The target is a protein from the bacterium Oceanibaculum pacificum that contains an IclR-type helix-turn-helix domain, and the sequence used here may be just one domain of it.

Target sequence: MVFHRAMSNALIPTLRAILTDLATERRTIPYLELALAAGMTPPHTIHRLTEALEQMIREDHAANRPLLAALATRKAGDMPGRGFFLLLAELGRYDGSPDGADAARHHAALLHEAFDHWGKP

The design starts from a 94-residue minibinder: SESSSSSESEEEREERREERRYSGPYYLRAAKRLVRLAKQTSSLRRKKRLIKALKWAIEFFNEGGEDNPPEDVEEMREVKEELRELERELRAAQ

Structure prediction before any mutation:
């Protein structure tokens, strides 16, 4: 009980630290690798990761900051999952197809913004 | 090779299976949120965007097929009725 709660309270700061380091290297990371790097353990690891990443997106959006969570991707295609783009549509940040060439172009633009902002020492 | 493959543990495979099972509930929740937001906005541009996203969430839910519990399928039926109402509202406002 206690250990699970402590890890939950630290998850988003841990994710931000990992993704910020990757931004300095201008690199992305697959969801499973990110979850493992953050020390997450079963069950429902990817589901819990996704919820944390969506909260980070809402935080960055509300603060008018580039979206650090854009660095997390599906392994195949190096693109965020379809849920990422549905959330962006909700927030008014993207109104195209949740996959395909338009999504990839928008993601590339988001990555450049995130690398430039978060990747500064 | 292409897959996640050589480093994949039995736990990782089970988690991917569970992700597929949880995809339906995620898209149902997303669809319900999108309905709510589309009903609340006075912006035609925003309403159109939210309706388009809602249609995608419904499509992605439907990909779950038989993996979706009957109660979720029934809730999605109600969401589809809300979509029809939203589309009528959009046409009336244009």
């Amino acid at each position: 009980m206690v250990f699970h709660r402590a890890m939950s309270n630290a998850l988003i700061p841990t994710l931000r630290a990992i993704l910020t380091d990757l931004a300095t290297e201008r690199r992305t990371i697959p969801y499973l690798e990110l979850a493992l790097a953050a020390g997450m353990t079963p069950p429902h690891t990817i589901h819990r990761l996704t919820e944390a990443l969506e909260q980070m997106i809402r935080e960055d959006h509300a603060a008018n900051r580039p979206l650090l969570a854009a660095l997390a991707t599906r392994k195949a295609g190096d693109m965020p999952g379809r849920g990422f783009f549905l959330l962006l549509a909700e927030l008014g940040r993207y109104d195209g197809s949740p996959d395909g060439a338009d999504a990839a172009r928008h993601h590339a633009a988001l990555l450049h913004e995130a690398f430039d902002h978060w990747g500064k020492p | 090779s292409e897959s996640s493959s050589s480093s994949e543990s039995e736990e990782e495979r089970e988690e991917r299976r569970e992700e597929r099972r949880y995809s339906g509930p995620y898209y149902l929740r997303a669809a319900k949120r999108l309905v709510r937001l589309a009903k609340q906005t006075s912006s035609l541009r925003r309403k159109k965007r939210l309706i388009k996203a809602l249609k995608w969430a419904i499509e992605f839910f439907n990909e779950g097929g038989e993996d979706n519990p009957p109660e979720d399928v029934e809730e999605m039926r109600e969401v589809k009725e809300e979509l029809r109402e939203l589309e009528r509202e959009l046409r009336a406002a244009q």

The site on the target is mostly helical. Binder helix 1 runs past the target's Leu32, His44, Ile46, Glu54, Gly83, Leu86 and Glu90. Binder helix 2 meets the target's Arg82, Leu86 and Ala89, along with the loop from Asp95 to Pro98. All structures here are computed, and every verdict rests on a prediction about the interface, with no affinity measured. Each variant makes one substitution in the binder and is compared with the best design so far.

The first variant is Glu12Phe, in helix 1, where the glutamate rests against target Leu32. The substitution is predicted to be neutral and is not kept. The phenylalanine only grazes target Lys75, so the added hydrophobic surface apparently finds nowhere to settle.

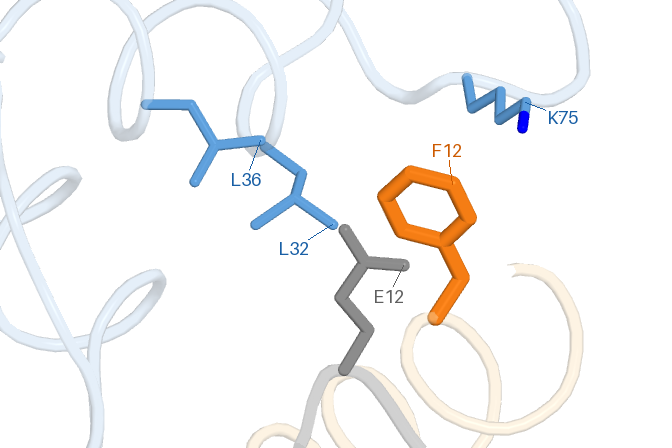
Glu12Phe near target Leu32, Leu36 and Lys75, with the old side chain in gray, the new one in orange and target residues in blue. Each close-up shows one of several predicted models, with close polar atoms joined by dashes; a bond that most other predictions lack is treated as absent in the text.

Arg29Met replaces a helix 1 arginine that brushes target His47 and Glu51. The calculation has no real preference, and arginine stays. Methionine makes no lasting contact with the target, which suggests that the positive charge was contributing little despite the nearby glutamate.

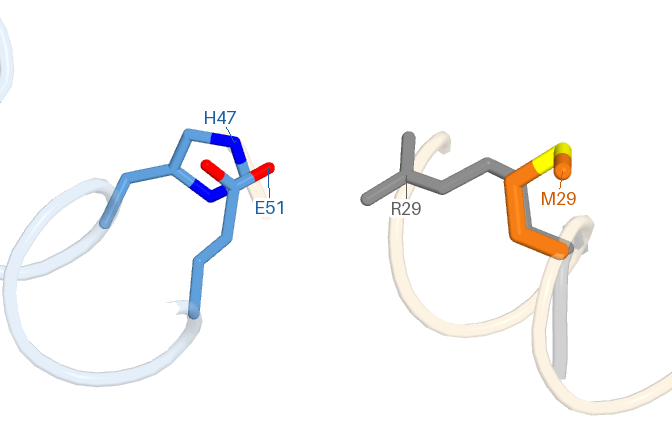
Arg29Met beside target His47 and Glu51.

In helix 2, Trp56Tyr changes a large aromatic residue that lies against target Leu86, Gly96, Ser97 and Pro98. This variant outperforms in silico and becomes the best design so far. Tyrosine keeps the packing with Ser97 and Pro98 and gives up the rest. Aromatic faces stack well on proline, and the smaller ring may sit more comfortably against the loop, although the contacts alone do not explain the gain.

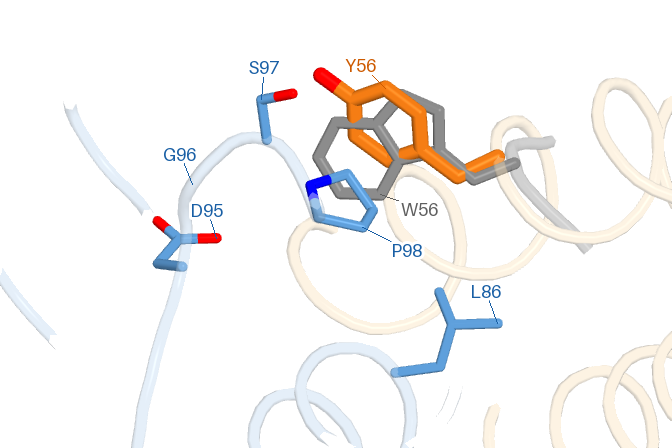
Trp56Tyr with target Leu86 and the loop from Asp95 to Pro98.

One turn along, Phe60Met alters a residue that nestles among target Arg82, Leu86 and Pro98. It is predicted to be strongly deleterious, and phenylalanine is retained. The variant cannot be placed on the target with confidence, so its contacts cannot be read. A flexible methionine is plausibly a poor substitute for a flat, rigid ring at this spot.

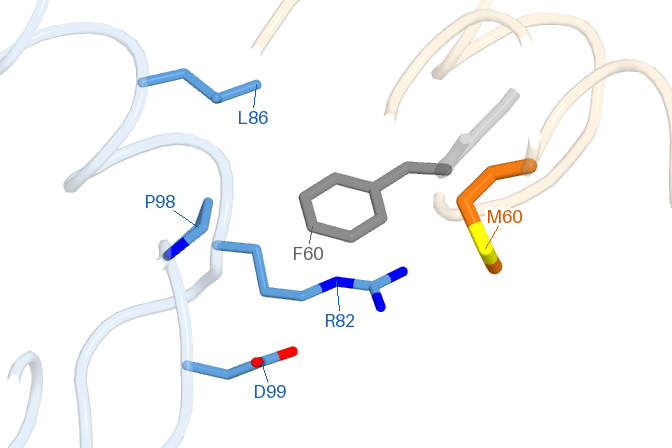
Phe60Met laid onto the earlier design's pose, with target Arg82, Leu86, Pro98 and Asp99.

Tyr22Phe removes a hydroxyl from helix 1. This tyrosine hydrogen-bonds to target His44 in the starting design, but has no stable partner in the model carrying Tyr56. The result is a predicted tie, so tyrosine remains. Phenylalanine settles against target His47 and Thr50, packing that seems to add little.

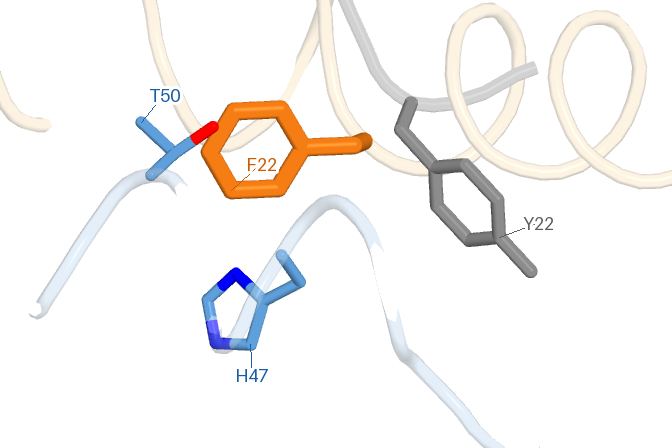
Tyr22Phe next to target His47 and Thr50.

Ser9Thr adds a methyl group to a binder loop residue with no persistent target contact. The calculation treats the two alike, and serine stays. Threonine also remains clear of the target. Elsewhere, binder Glu18 now leans on target Ile46 and binder Glu19 forms a salt bridge with target Arg74, without evident benefit.

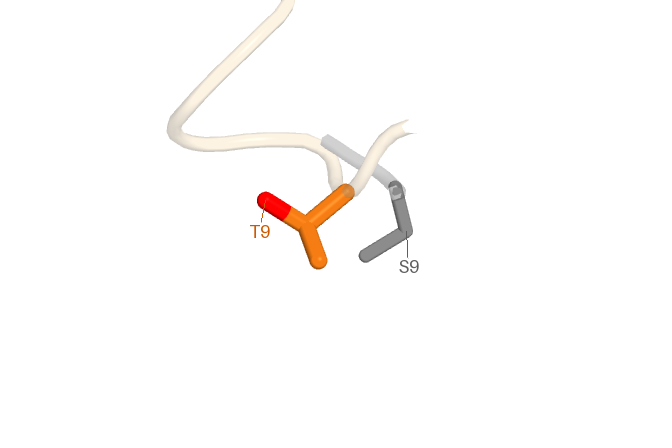
Ser9Thr, with no target residue close enough to be drawn.

Ala30His puts a larger, polar side chain at a helix 1 position where alanine has no regular contact with the target. It is predicted to boost binding and is carried forward alongside Tyr56. The histidine hydrogen-bonds to target Glu54. Nearby, binder Tyr26 gains packing against target Thr50 and loses its hydrogen bond to the backbone of target Gly83. The likely source of the gain is that histidine can reach the carboxylate and donate a hydrogen bond, which alanine's side chain cannot do.

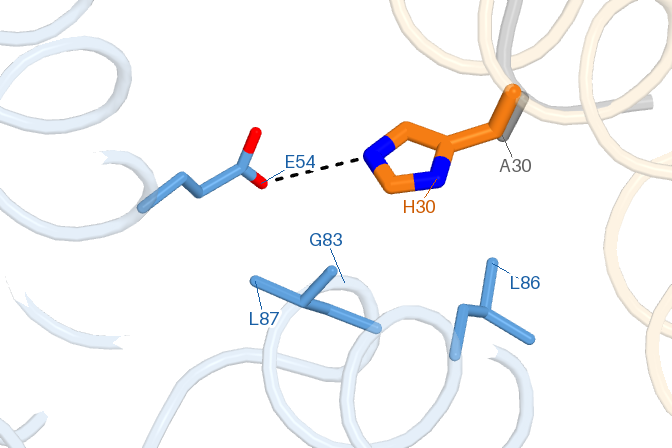
Ala30His among target Glu54, Gly83, Leu86 and Leu87.

Tyr26Thr shortens the helix 1 residue that lies against target Thr50, Glu54 and Gly83 and hydrogen-bonds to Glu54. The calculation disfavors it, and tyrosine is kept. Threonine only skims target His47 and Glu54. Binder Arg29 picks up a salt bridge with Glu54 and binder His30 meets target Leu86, while binder Arg49 loses its packing with target Ala89 and Gly92. The new contacts apparently cannot make up for the missing ring and the reach it gave the hydroxyl.

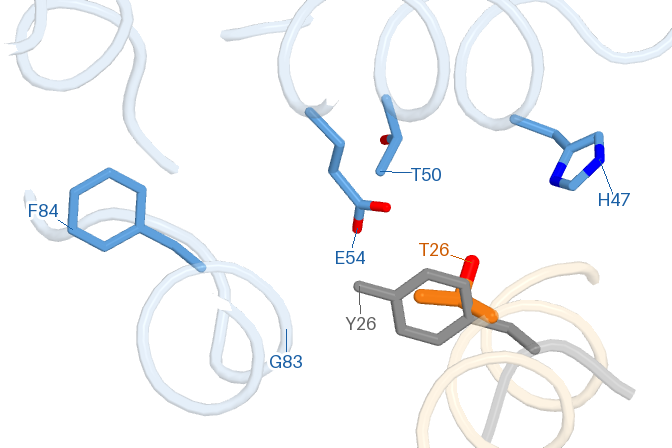
Tyr26Thr with target His47, Thr50, Glu54, Gly83 and Phe84.

Tyr22Phe is now tried in the design carrying His30, where the tyrosine both rests on target His44 and hydrogen-bonds to it. The substitution is predicted to be neutral and is not adopted. Phenylalanine keeps the packing without the hydrogen bond, and binder Glu15 gains a hydrogen bond to target Thr45, among other small adjustments. Both comparisons at position 22 suggest that the hydroxyl is dispensable.

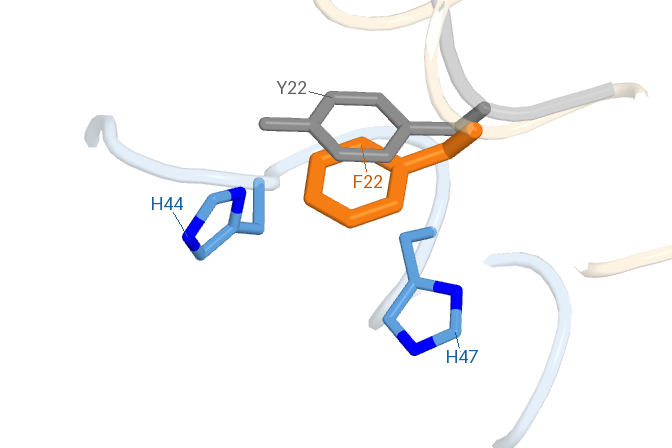
Tyr22Phe beside target His44 and His47.

Tyr26Ser places a small hydroxyl-bearing residue where the tyrosine spans target Thr50, Glu54 and Gly83. This variant underperforms in silico, leaving tyrosine in place. Serine makes no stable target contact, binder Tyr22 lets go of target His44, and binder Arg49 loses its hydrogen bond to the backbone of target Ala89. As with threonine, a hydroxyl on a short side chain seems insufficient, though neither variant separates the value of the ring from that of its hydrogen bond.

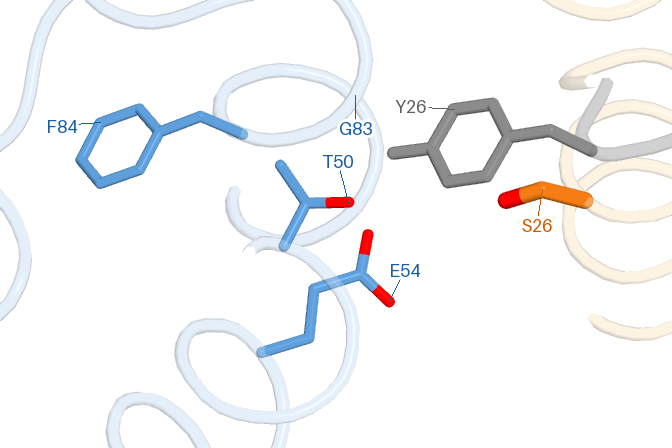
Tyr26Ser with target Thr50, Glu54, Gly83 and Phe84.

Arg49Lys exchanges one positive residue for another in helix 2. The arginine hydrogen-bonds to the backbone of target Ala89 and lies along Ala89, Gly92 and Asp95. Predicted binding is essentially unchanged, and arginine is retained. Lysine packs against Asp95 and forms a salt bridge with it, while binder Arg46 gains a hydrogen bond to the backbone of target Glu90. One set of polar contacts appears to be traded for another of similar worth.

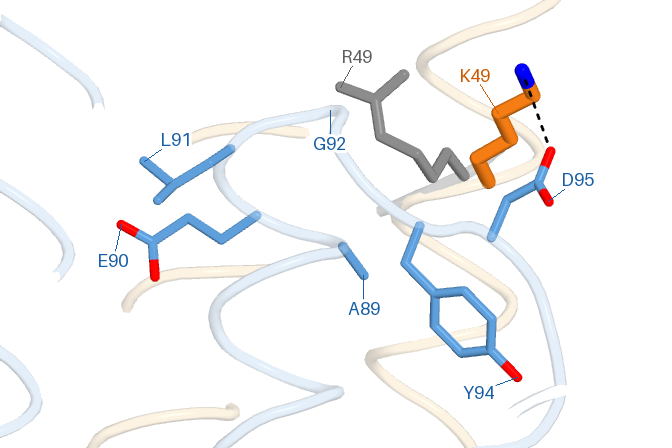
Arg49Lys along target Ala89, Glu90, Gly92, Tyr94 and Asp95.

Ala53Val enlarges a helix 2 residue that lightly touches target Leu86 and Ala89. It is predicted to diminish binding sharply and is discarded. Valine does pack against both residues, but binder Arg49 loses its own packing with Ala89. The gap is probably too tight for a branched side chain, and valine also suits a helix less well than alanine. A gain in hydrophobic contact need not mean a better fit.

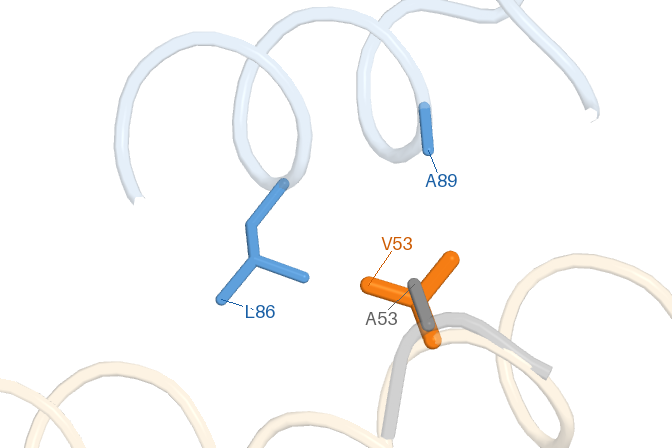
Ala53Val facing target Leu86 and Ala89.

Phe60Met returns, this time with His30 present and the phenylalanine still set among target Arg82, Leu86 and Pro98. The calculation strongly disfavors it, so phenylalanine stays. Methionine holds no consistent target contact and the binder shifts its pose, with binder Tyr22 leaving target His44 for Arg82 and Gly83. Taken with the earlier result, this suggests that the ring helps fix the position of the whole binder.

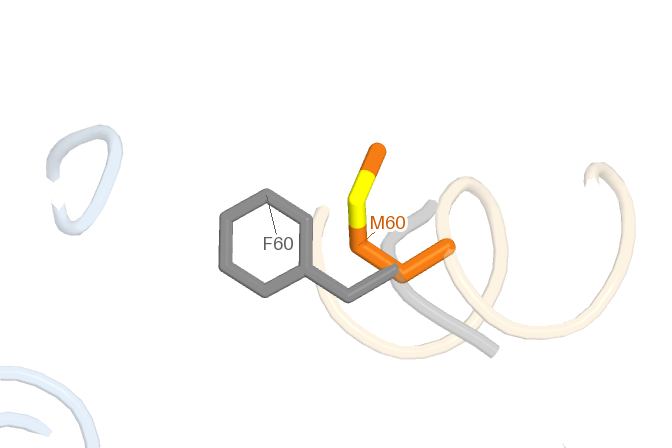
Phe60Met with the old binder laid onto the new pose and no target residue close enough to be drawn.

Arg29Lys keeps the positive charge on the helix 1 residue that brushes target His47 and Glu51. The two perform about equally in silico, and arginine remains. Lysine has only a glancing contact with Glu51. Since methionine also made little difference, this position seems to bear little of the load.

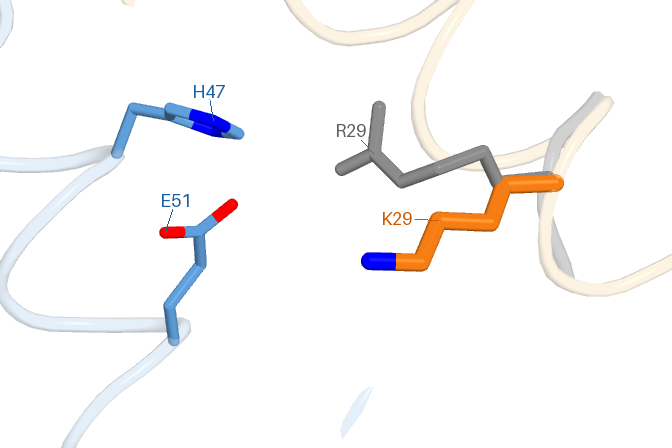
Arg29Lys near target His47 and Glu51.

Tyr56Ala trims the helix 2 side chain that covers target Ser97 and Pro98 down to a methyl group. The variant underperforms by a wide margin in silico, and Tyr56 is kept. Alanine still touches Pro98 but loses Ser97. Tyrosine's advantage over tryptophan is therefore not simply a matter of being smaller: the loop seems to need a broad surface, best supplied here by a single ring.

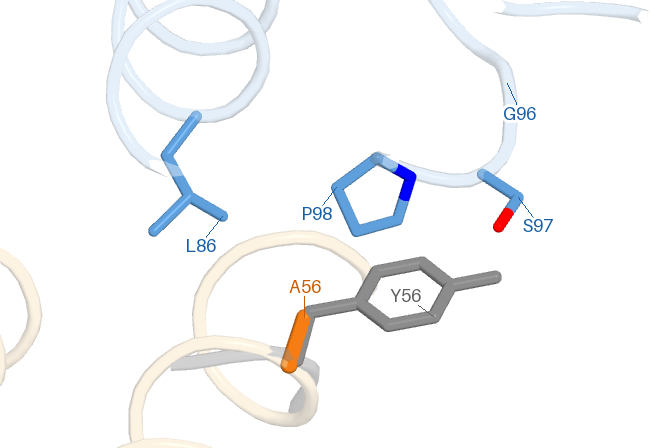
Tyr56Ala with target Leu86, Gly96, Ser97 and Pro98.

Glu63Tyr replaces the helix 2 glutamate that forms a salt bridge with target Arg82. The substitution is predicted to be highly deleterious and is dropped. Tyrosine makes only marginal contact with the arginine. An aromatic ring can stack on a guanidinium group in principle, but here the lost charge pairing is the likely cost.

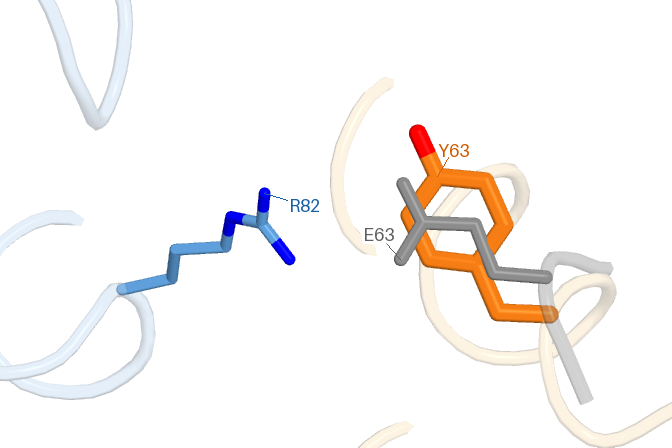
Glu63Tyr beside target Arg82.

Back in helix 1, Glu19Phe changes a residue that just reaches target Arg74. The calculation is indifferent, so glutamate stays. Phenylalanine lies against target Ile46 and His47, and binder residues 19 and 22 both gain backbone hydrogen bonds with His47. These contacts do not explain the lack of improvement, though they echo the insensitivity seen elsewhere in this part of the helix.

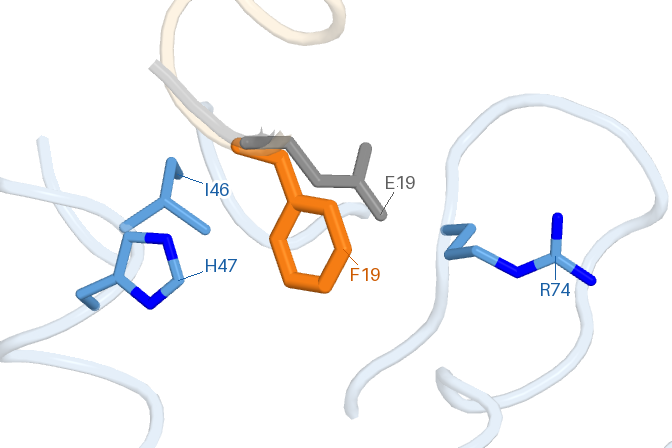
Glu19Phe with target Ile46, His47 and Arg74.

Leu34Val shortens a helix 1 residue that has only a faint contact with target Glu90. It is strongly disfavored by the calculation, and leucine is retained. Valine has no lasting target contact, and the losses spread: binder Tyr26 leaves target Thr50, binder His30 loses its hydrogen bond to target Glu54, and binder Arg49 loses its bond to the backbone of target Ala89. Leucine may support the packing or helical shape that positions these residues, a role its slight target contact would not reveal.

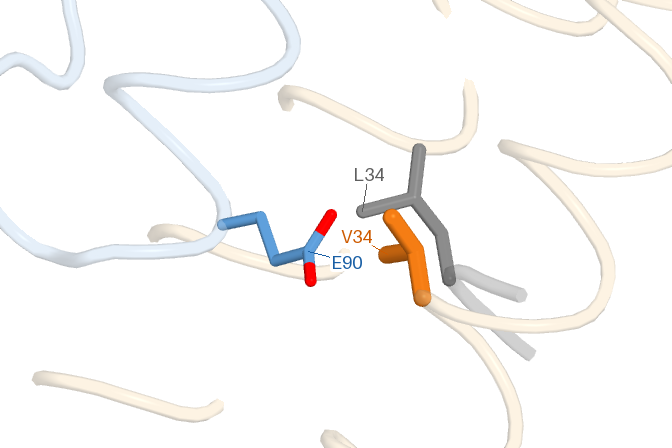
Leu34Val near target Glu90.

The best design overall carries Trp56Tyr and Ala30His. It outperforms the starting design in silico, and its interface is predicted with confidence.

Final sequence: SESSSSSESEEEREERREERRYSGPYYLRHAKRLVRLAKQTSSLRRKKRLIKALKYAIEFFNEGGEDNPPEDVEEMREVKEELRELERELRAAQ

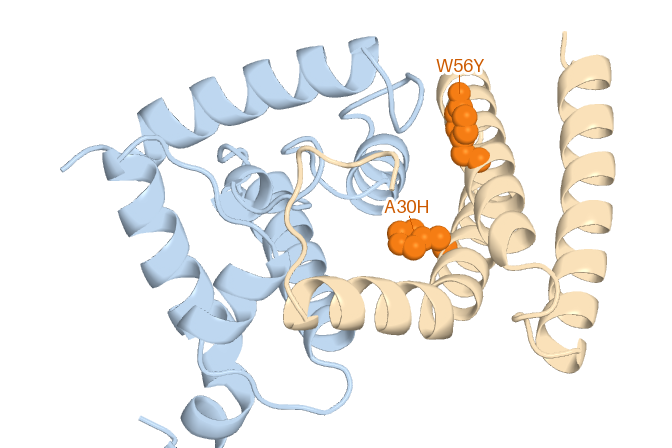
The final complex, with the target in pale blue, the binder in pale orange and the side chains that differ from the start as orange spheres.

For this target, the predictions favor an interface built around two patches. On binder helix 2, they favor phenylalanine at 60 against target Arg82, Leu86 and Pro98, tyrosine at 56 over target Ser97 and Pro98, and a negative charge at 63 to pair with target Arg82. On helix 1, they favor tyrosine at 26 and histidine at 30, both long enough to hydrogen-bond to target Glu54. Binder position 53 is best left as a small alanine, and 34 as leucine.

The substitutions tried at binder positions 9, 12, 19, 22 and 29 make little predicted difference, and 49 accepts either arginine or lysine. The calculations advise against removing the rings at 26, 56 or 60, giving up the salt bridge at 63, or placing valine at 34 or 53.